Interviewer: The starting design is an antibody Fv against a thiol-disulfide isomerase/thioredoxin from Amorphus.

The target: MAAENAAGLSEVATGTLAGFTPTDKATDLSSLSFRNGAGEPVTLADFSGKTVLLNLWATWCAPCRAEMPSLDNLEDQRGSDDFQVVAVSVDTKTDGRAEKFYEETGIDDLVFFIEPTLTLFNTLKENGLAYGMPTTLLIDGNGCHVGSLNGPAEWDAPEALALVDAALAERDGTSAE

The Fv: VH: EVQLQQSGPVLVKPGASVKISCKASGYNFSKKSMHWVRQSNGKSLEWIGRISPAFDDTSYKHNFKDKASLTVDKSSSTAYMELHSLTSEDSAVYYCARGDLDYWGQGTTLTVSS VL: QAVVTQESALTTSPGETVTLTCRSSTGFSEFIFNLNWVQEKPDHLFTGLIAGQLGRVPGVPARFSGSLIGDKAALTITGAQTEDEAIYFCALGPPQGTVFGGGTKLTVL

Co-folded model of the target and the binder:
Amino acid sequence: MAAENAAGLSEVATGTLAGFTPTDKATDLSSLSFRNGAGEPVTLADFSGKTVLLNLWATWCAPCRAEMPSLDNLEDQRGSDDFQVVAVSVDTKTDGRAEKFYEETGIDDLVFFIEPTLTLFNTLKENGLAYGMPTTLLIDGNGCHVGSLNGPAEWDAPEALALVDAALAERDGTSAE
Amino acid sequence: EVQLQQSGPVLVKPGASVKISCKASGYNFSKKSMHWVRQSNGKSLEWIGRISPAFDDTSYKHNFKDKASLTVDKSSSTAYMELHSLTSEDSAVYYCARGDLDYWGQGTTLTVSS
Amino acid sequence: QAVVTQESALTTSPGETVTLTCRSSTGFSEFIFNLNWVQEKPDHLFTGLIAGQLGRVPGVPARFSGSLIGDKAALTITGAQTEDEAIYFCALGPPQGTVFGGGTKLTVL
């Protein structure tokens, strides 16, 4: 599925998403681990069946903060049984600063996730899947990497909605509509 | 202390295959990727590929996809690069390097001679 | 695809401050962590100097520092020593895999 999606996703990755790079290789990322708002461990396998937009951000990262409202709007407009934005703070200080950012910015639709040891970011960086902040990975319902964007985007722009819709349409043989 | 110990120099004929090893110590081998790089005739470095034990995954520079095969043995903390269908143009010094390019092996000289 | 360019050679003297530069066709930013500096000494001795967010690799002398200056990445040696005579490579990681610059030969007279 991920390899067959690559050409179709390239066609819609324009404008704010011009840097989006679809992958030919369906690398299994289901073991990636982080924490929910209660501090409990979760993995991407817990989102099996959903297309996931995984976003790594931090409170010290100005371009990350600038795009967070658009990610919240994307979740509002496309969140479903078939799609979820999974924004994970990589702040190492666990003093509530990332939660405070959500409150102060009015983030209402994103579920809060955090990974404070930097294991998540460093694992992705070591393996060529992240090399800066913000990093955003598109992941299919089998936990496999579909494509990436390094750097910020307007995630509620028409091209971002089209990218998500295209990723969901490529699931046509296993329709979960 | 992190160390990467490579296998010794190799002399082979054109058309042969060789397997170069890189034994790691001083860190959790399964948590870090390993890069392979070559340097020909004192020229700049050329990236060959990377292997990620964390994801059981490999990535290769396009021109090395049919030339190199990367594997690991987690139980011995050893990375391997097999090079296929060798020609004299493959004569070079080959290095393993840990994922941040922070620690490097000592190099393995490969000579392909008819 | 990124093109990484370095000076071919530089000369300095013991005690002097010298700065090596690296340009990338894709540019640099403080939020990009895929830039490395690597030293090659005689007998194929490679060591990493700068990695991550321009941090020194543990054990690397404090005289080495990495920075961004304008549109370039820079490796600065403050108080160069004769043992710093070496070839220095700039390396830029993904998305196309790692791309090395051509290396800068530093001579310390």
């Amino acid at each position: 599925m991920a390899a067959e999606n690559a050409a179709g996703l390239s066609e819609v990755a324009t404008g704010t998403l011009a840097g989006f790079t679809p992958t030919d290789k369906a690398t299994d990322l289901s073991s990636l681990s982080f924490r929910n708002g209660a501090g409990e461990p979760v993995t991407l396998a817990d989102f099996s069946g959903k297309t996931v937009l995984l976003n790594l951000w931090a409170t010290w990262c100005a371009p990350c903060r600038a795009e967070m409202p658009s990610l919240d709007n994307l979740e509002d407009q496309r969140g479903s049984d078939d799609f979820q934005v999974v924004a994970v703070s990589v702040d190492t200080k666990t003093d509530g600063r990332a939660e405070k950012f959500y409150e102060e910015t009015g983030i209402d639709d994103l579920v809060f996730f955090i990974e404070p040891t930097l294991t998540l970011f460093n694992t992705l960086k070591e393996n060529g899947l992240a090399y800066g902040m913000p990093t955003t990975l598109l992941i299919d319902g089998n936990g496999c990497h579909v494509g990436s964007l390094n750097g910020p985007a307007e995630w509620d722009a028409p091209e971002a909605l089209a990218l998500v819709d295209a990723a969901l349409a490529e699931r046509d043989g296993t329709s979960a509509e | 202390e992190v160390q990467l110990q490579q296998s010794g120099p190799v002399l082979v004929k054109p058309g042969a295959s060789v397997k170069i090893s890189c034994k790691a110590s001083g860190y959790n081998f399964s948590k870090k990727s390993m890069h392979w790089v070559r340097q020909s005739n004192g020229k700049s470095l050329e990236w060959i590929g990377r292997i990620s034990p964390a994801f059981d995954d490999t990535s290769y520079k396009h021109n090395f996809k049919d030339k190199a095969s990367l594997t690991v043995d987690k139980s011995s903390s050893t990375a391997y690069m097999e090079l296929h269908s060798l020609t004299s143009e493959d004569s070079a010094v080959y290095y393993c390097a840990r994922g941040d390019l922070d620690y490097w092996g000592q190099g393995t000289t490969l000579t392909v001679s008819s | 695809q990124a093109v990484v360019t370095q000076e071919s050679a530089l000369t300095t003297s013991p005690g002097e401050t010298v700065t090596l530069t690296c340009r990338s066709s894709t540019g640099f930013s403080e939020f990009i962590f895929n830039l490395n500096w690597v030293q090659e000494k005689p007998d194929h001795l490679f060591t990493g100097l700068i990695a991550g967010q321009l941090g020194r690799v543990p054990g690397v002398p404090a005289r080495f520092s990495g920075s961004l200056i304008g549109d370039k990445a820079a490796l600065t040696i403050t108080g160069a020593q004769t043992e710093d005579e070496a070839i220095y490579f700039c390396a830029l990681g993904p998305p196309q895999g790692t791309v090395f610059g051509g290396g800068t030969k530093l001579t310390v007279l």

With each chain numbered sequentially, how does it sit?

Designer: The heavy chain gathers around target K125, E126 and N127, at the end of a helix. Heavy K32 forms a salt bridge with E126, heavy D100 with K125, and heavy F55 lies against a patch including target T27, L29 and T123. The light chain covers the target loop from Y131 to M133 and the surface around W60. All structures and binding effects here are computed estimates that experiments would have to confirm.

Interviewer: The first variant combines heavy S33->M and G99->A with light G93->S and P94->S. What happens?

Designer: Heavy S33 starts out hydrogen-bonded to the backbone of target E126, which heavy G99 only grazes. Light G93 has no steady contact, and light P94 rests on target G128 and Y131. The variant is a far better predicted binder and becomes the reference, the design that later changes build on.

Heavy M33 lies across target E126, N127 and G128, with a backbone bond to E126, and heavy A99 also meets E126. Light S93 touches target Y131, and light S94 hydrogen-bonds to it through its backbone. Heavy K31 gains a backbone bond to N127, while heavy R50 loses that residue. A closer fit probably helps, but no single change can take the credit.

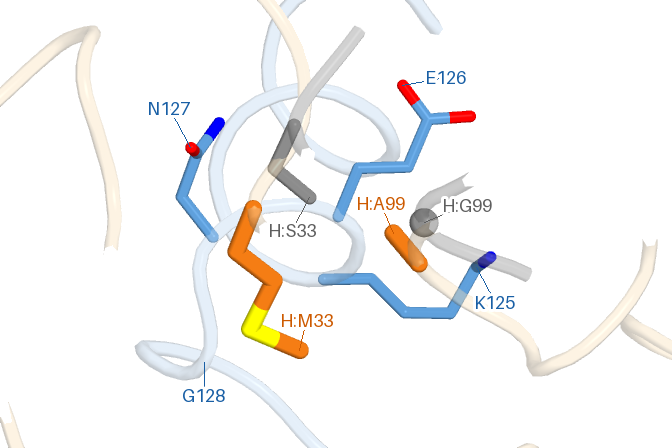
Heavy S33->M and G99->A beside target K125 to G128, with old side chains gray, new ones orange and target residues blue. The close-ups each come from a single predicted structure, whose polar contacts are dashed; some don't hold up in repeat predictions, and the text doesn't count them.

Interviewer: What about heavy K31->D with light F31->Y, F33->Q and N34->S?

Designer: Heavy K31 has that bond to target N127. Light F31 covers target W60, C61 and P63, while light F33 contacts W60, F121, G132 and M133; their backbones bond to M133 and Y131, respectively. Light N34 leans on Y131. This variant ranks far lower, so the reference stands. Its placement is too uncertain for new contacts to be described.

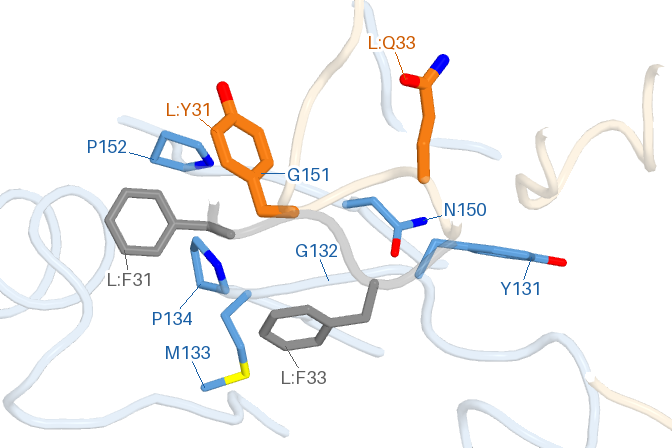
Light F31->Y and F33->Q, overlaid on the reference pose, near target Y131 to P134 and N150 to P152.

Interviewer: And light F33->Q alone?

Designer: The phenylalanine sits between target W60, F121 and the Y131 loop. Predicted affinity decreases sharply, and the change is dropped. Glutamine touches target F121 and K125 but loses the backbone bond to Y131, and light F31 loses its P63 contact and M133 bond. Position 33 seems to help seat its neighbor too.

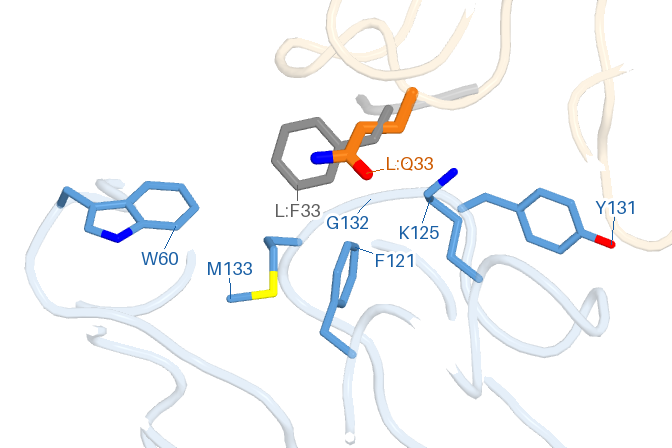
Light F33->Q among target W60, F121, K125 and Y131 to M133.

Interviewer: What does light I32->S do?

Designer: The isoleucine only brushes target Y131 and G132. The predicted effect is positive, making this the reference. Serine is just as peripheral, though light F33 picks up contact with target K125. A small polar residue may let the loop settle, but its own contacts don't explain the gain.

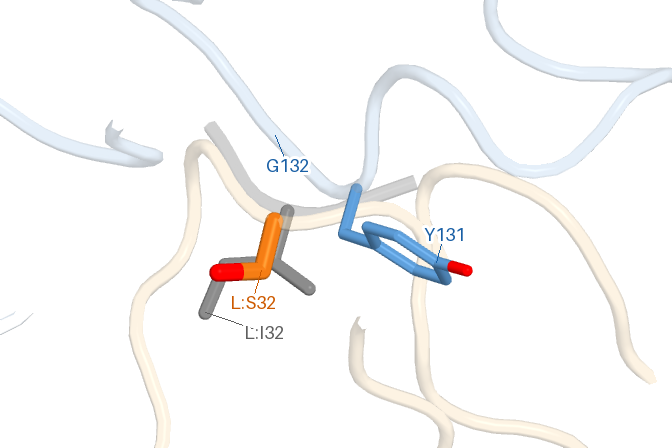
Light I32->S beside target Y131 and G132.

Interviewer: How does heavy K31->D fare by itself?

Designer: The lysine's backbone bonds to target N127. With aspartate the modelled interaction gets weaker, so lysine stays. That bond disappears, although heavy D56 gains a backbone bond to target K25. A negative charge may be unwelcome so near target E126.

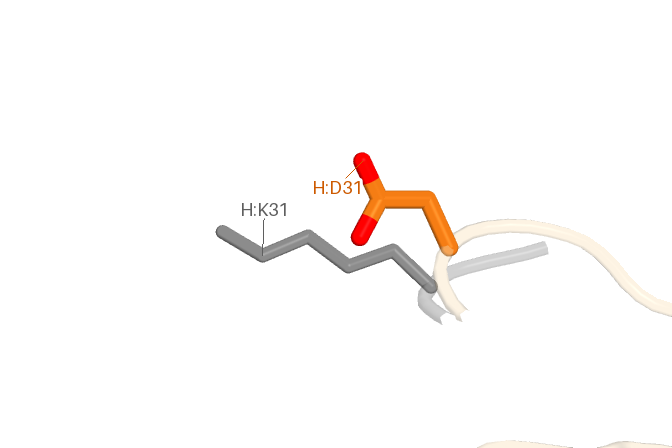
Heavy K31->D, with no target residue close enough to draw.

Interviewer: What about light F31->H?

Designer: The phenyl ring lies against target W60, C61 and P63. Histidine gives a poorer predicted binder and is not kept. It retains W60, P63 and the backbone bond to M133, and now touches M133 instead of C61. A smaller, more polar ring probably suits this nonpolar patch less well.

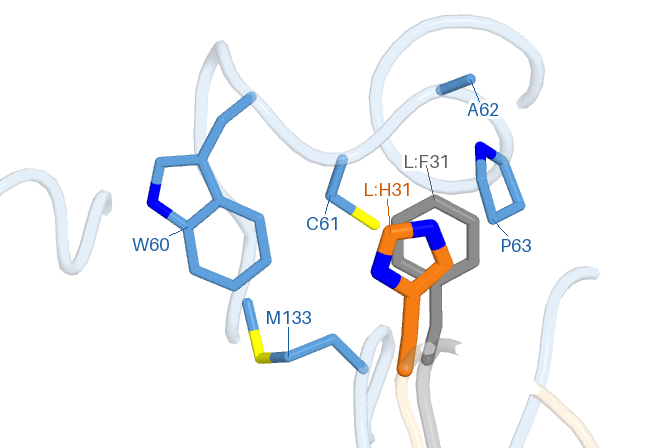
Light F31->H near target W60 to P63 and M133.

Interviewer: And light S94->T?

Designer: Serine bonds to target Y131 through its backbone. Predicted affinity is essentially unchanged, and the reference keeps serine. Threonine makes the same bond, so its extra methyl group apparently adds little.

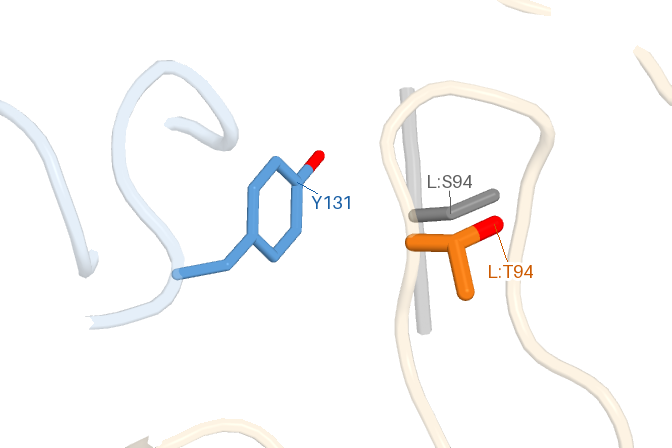
Light S94->T beside target Y131.

Interviewer: What comes of heavy A54->L?

Designer: Alanine scarcely reaches target N127. The variant ranks higher and becomes the reference. Leucine rests against N127, so the longer side chain probably fills space that alanine leaves open.

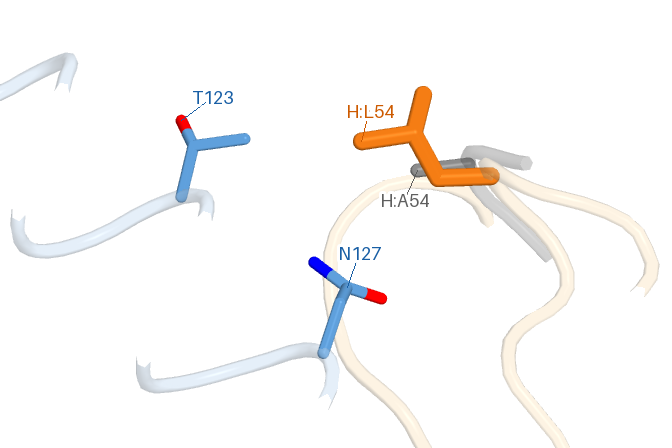
Heavy A54->L near target T123 and N127.

Interviewer: How about light F31->G?

Designer: This removes the ring covering target W60, C61 and P63. The predicted effect is negative, so phenylalanine remains. Glycine only skims target G132 and M133, without the backbone bond, and light F33 loses W60. Lost packing and a more flexible loop could both contribute.

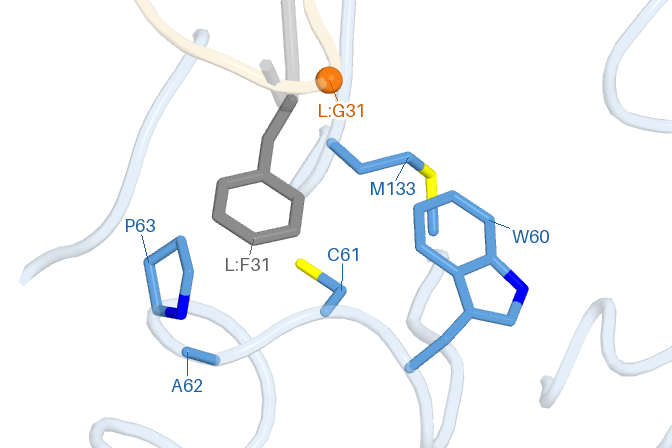
Light F31->G near target W60 to P63 and M133.

Interviewer: What happens with heavy K31->F plus light S32->V, F33->Q and P95->M?

Designer: Heavy K31 bonds to target N127, and light S32 grazes the Y131 loop. Light F33 sits between that loop, W60 and F121, while light P95 touches target T21 and Y131. The modelled interaction gets much weaker, and none of these changes carries forward.

Heavy F31 keeps the backbone bond, light V32 has no steady contact, and light M95 adds target N150. Light Q33 again touches F121 and K125 without the Y131 bond, and light F31 loses C61 and P63. F33->Q is the likely culprit, given its effect alone, but the others can't be judged separately.

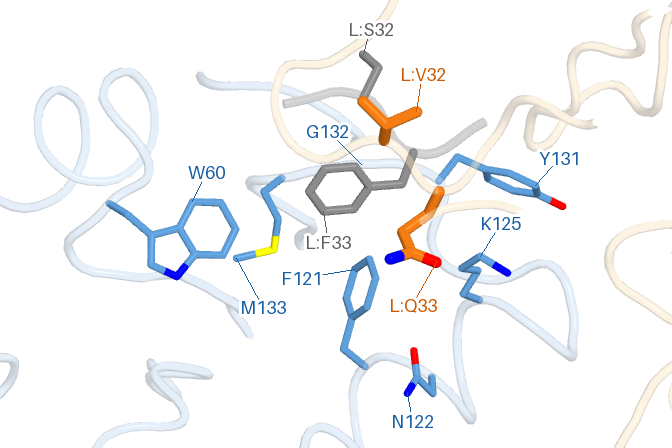
Light F33->Q and S32->V near target W60, F121, K125 and Y131 to M133.

Interviewer: And heavy L54->F with light F33->G, N34->H and Q53->R?

Designer: Heavy L54 rests on target N127, light F33 spans W60, F121 and the Y131 loop, light N34 touches Y131, and light Q53 brushes W60. This is a far poorer predicted binder, so the reference holds.

Heavy F54 shifts to target T123, light H34 keeps Y131, and light R53 grazes G132. Light G33 hardly meets Y131, and light F31 loses W60 and C61. Emptying position 33 plausibly unseats the loop, though that change isn't isolated.

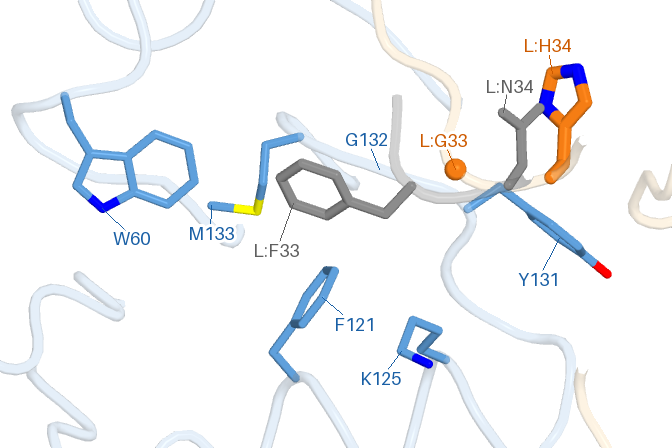
Light F33->G and N34->H near target W60, F121, K125 and Y131 to M133.

Interviewer: What does light F31->Y do alone?

Designer: Phenylalanine contacts target W60, C61 and P63 and bonds to the M133 backbone. The variant ranks about level and isn't adopted. Tyrosine preserves all those contacts, suggesting that the six-membered ring matters and the hydroxyl is simply tolerated.

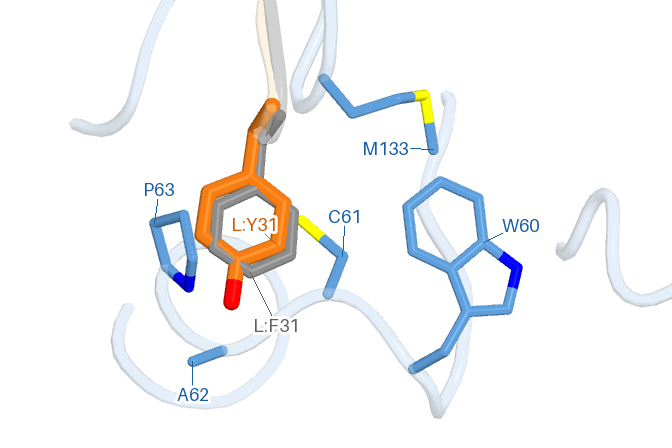
Light F31->Y near target W60 to P63 and M133.

Interviewer: And light F33->E?

Designer: The ring touches target W60, F121, G132 and M133, and the backbone bonds to Y131. Predicted affinity stays about the same, and phenylalanine is retained. Glutamate gives up W60 and M133, but keeps F121, G132 and the Y131 bond, and adds a salt bridge to target K125. Since the similarly shaped but neutral glutamine ranks far lower, the charge pairing probably compensates for the missing ring.

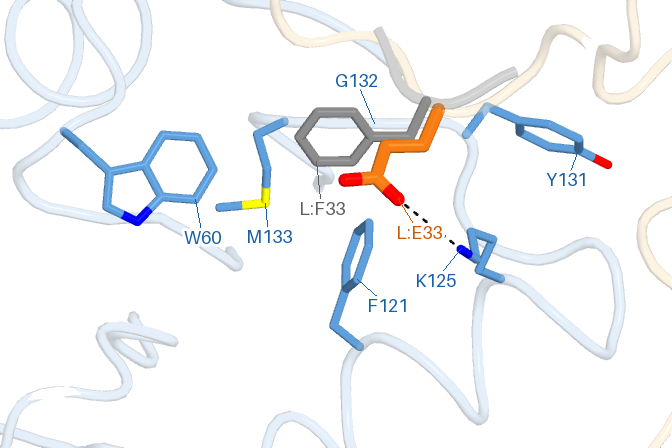
Light F33->E among target W60, F121, K125 and Y131 to M133.

Interviewer: What about heavy M33->N?

Designer: Methionine stretches over target E126, N127 and G128, with backbone bonds to E126 and N127. Predicted affinity decreases, so it stays. Asparagine keeps only the E126 bond and contact with N127. The shorter, polar side chain seems unable to cover the same surface.

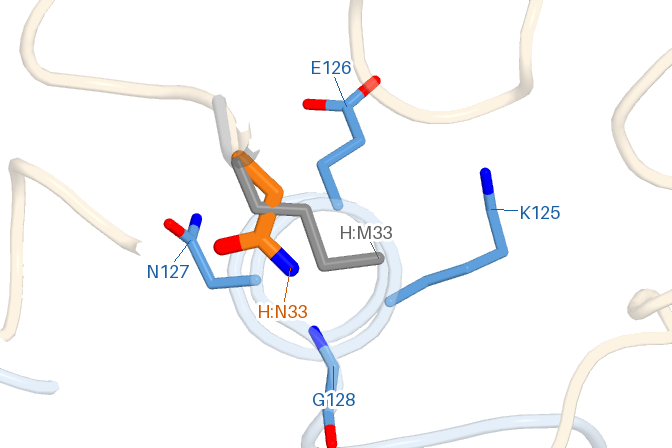
Heavy M33->N beside target K125 to G128.

Interviewer: How does heavy S52->L fare?

Designer: Serine sits against target N127 and hydrogen-bonds to it. The predicted effect is strongly negative, and the change is discarded. Leucine still touches N127 but cannot make that bond. Heavy K31 loses its N127 bond, heavy M33 its packing there, and heavy R50 a bond to target Y131. The added bulk probably displaces these neighbors.

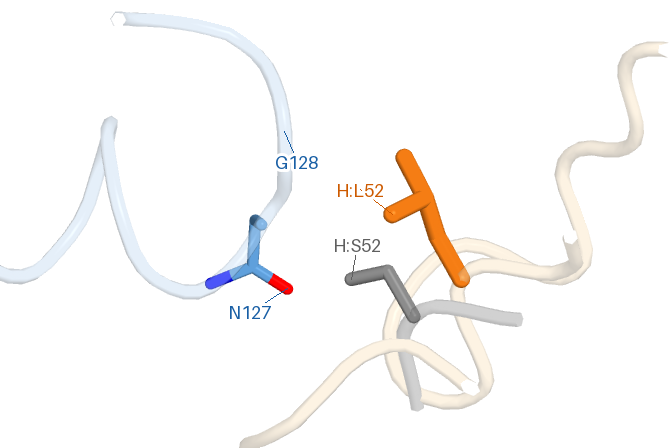
Heavy S52->L beside target N127 and G128.

Interviewer: Which design comes out best overall?

Designer: The one carrying heavy S33->M, A54->L and G99->A with light I32->S, G93->S and P94->S. It is a far better predicted binder than the start, with a confidently modelled interface.

Its sequence: VH: EVQLQQSGPVLVKPGASVKISCKASGYNFSKKMMHWVRQSNGKSLEWIGRISPLFDDTSYKHNFKDKASLTVDKSSSTAYMELHSLTSEDSAVYYCARADLDYWGQGTTLTVSS VL: QAVVTQESALTTSPGETVTLTCRSSTGFSEFSFNLNWVQEKPDHLFTGLIAGQLGRVPGVPARFSGSLIGDKAALTITGAQTEDEAIYFCALSSPQGTVFGGGTKLTVL

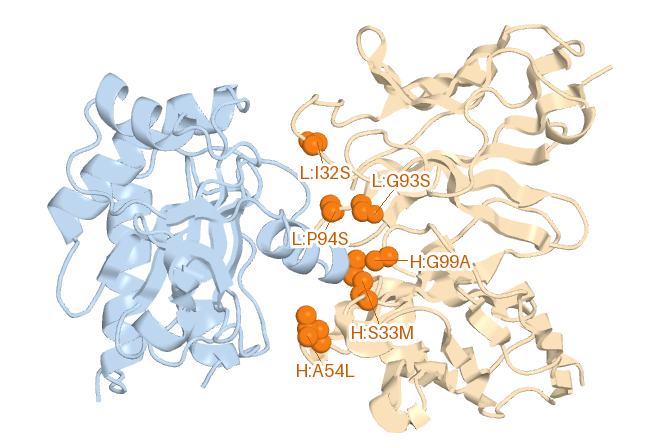
The final complex, with the target pale blue, the binder pale orange and side chains that differ from the start as orange spheres.

Interviewer: So what does this target want from a binder?

Designer: Around target E126 and N127, the predictions favor a long nonpolar methionine at heavy 33, leucine at heavy 54, and a small hydrogen-bonding serine at heavy 52. Heavy K32 and D100 supply salt bridges, though neither is varied.

On the light chain, they favor phenylalanine or tyrosine at 31, against target W60, C61 and P63, and serine over isoleucine at 32. Light 33 does best with a residue that preserves the backbone bond to target Y131: phenylalanine for packing, or glutamate pairing with target K125. Light 94 accepts serine or threonine.

The predictions argue against aspartate at heavy 31, asparagine at heavy 33, bulky leucine at heavy 52, histidine or glycine at light 31, and glutamine, probably glycine too, at light 33.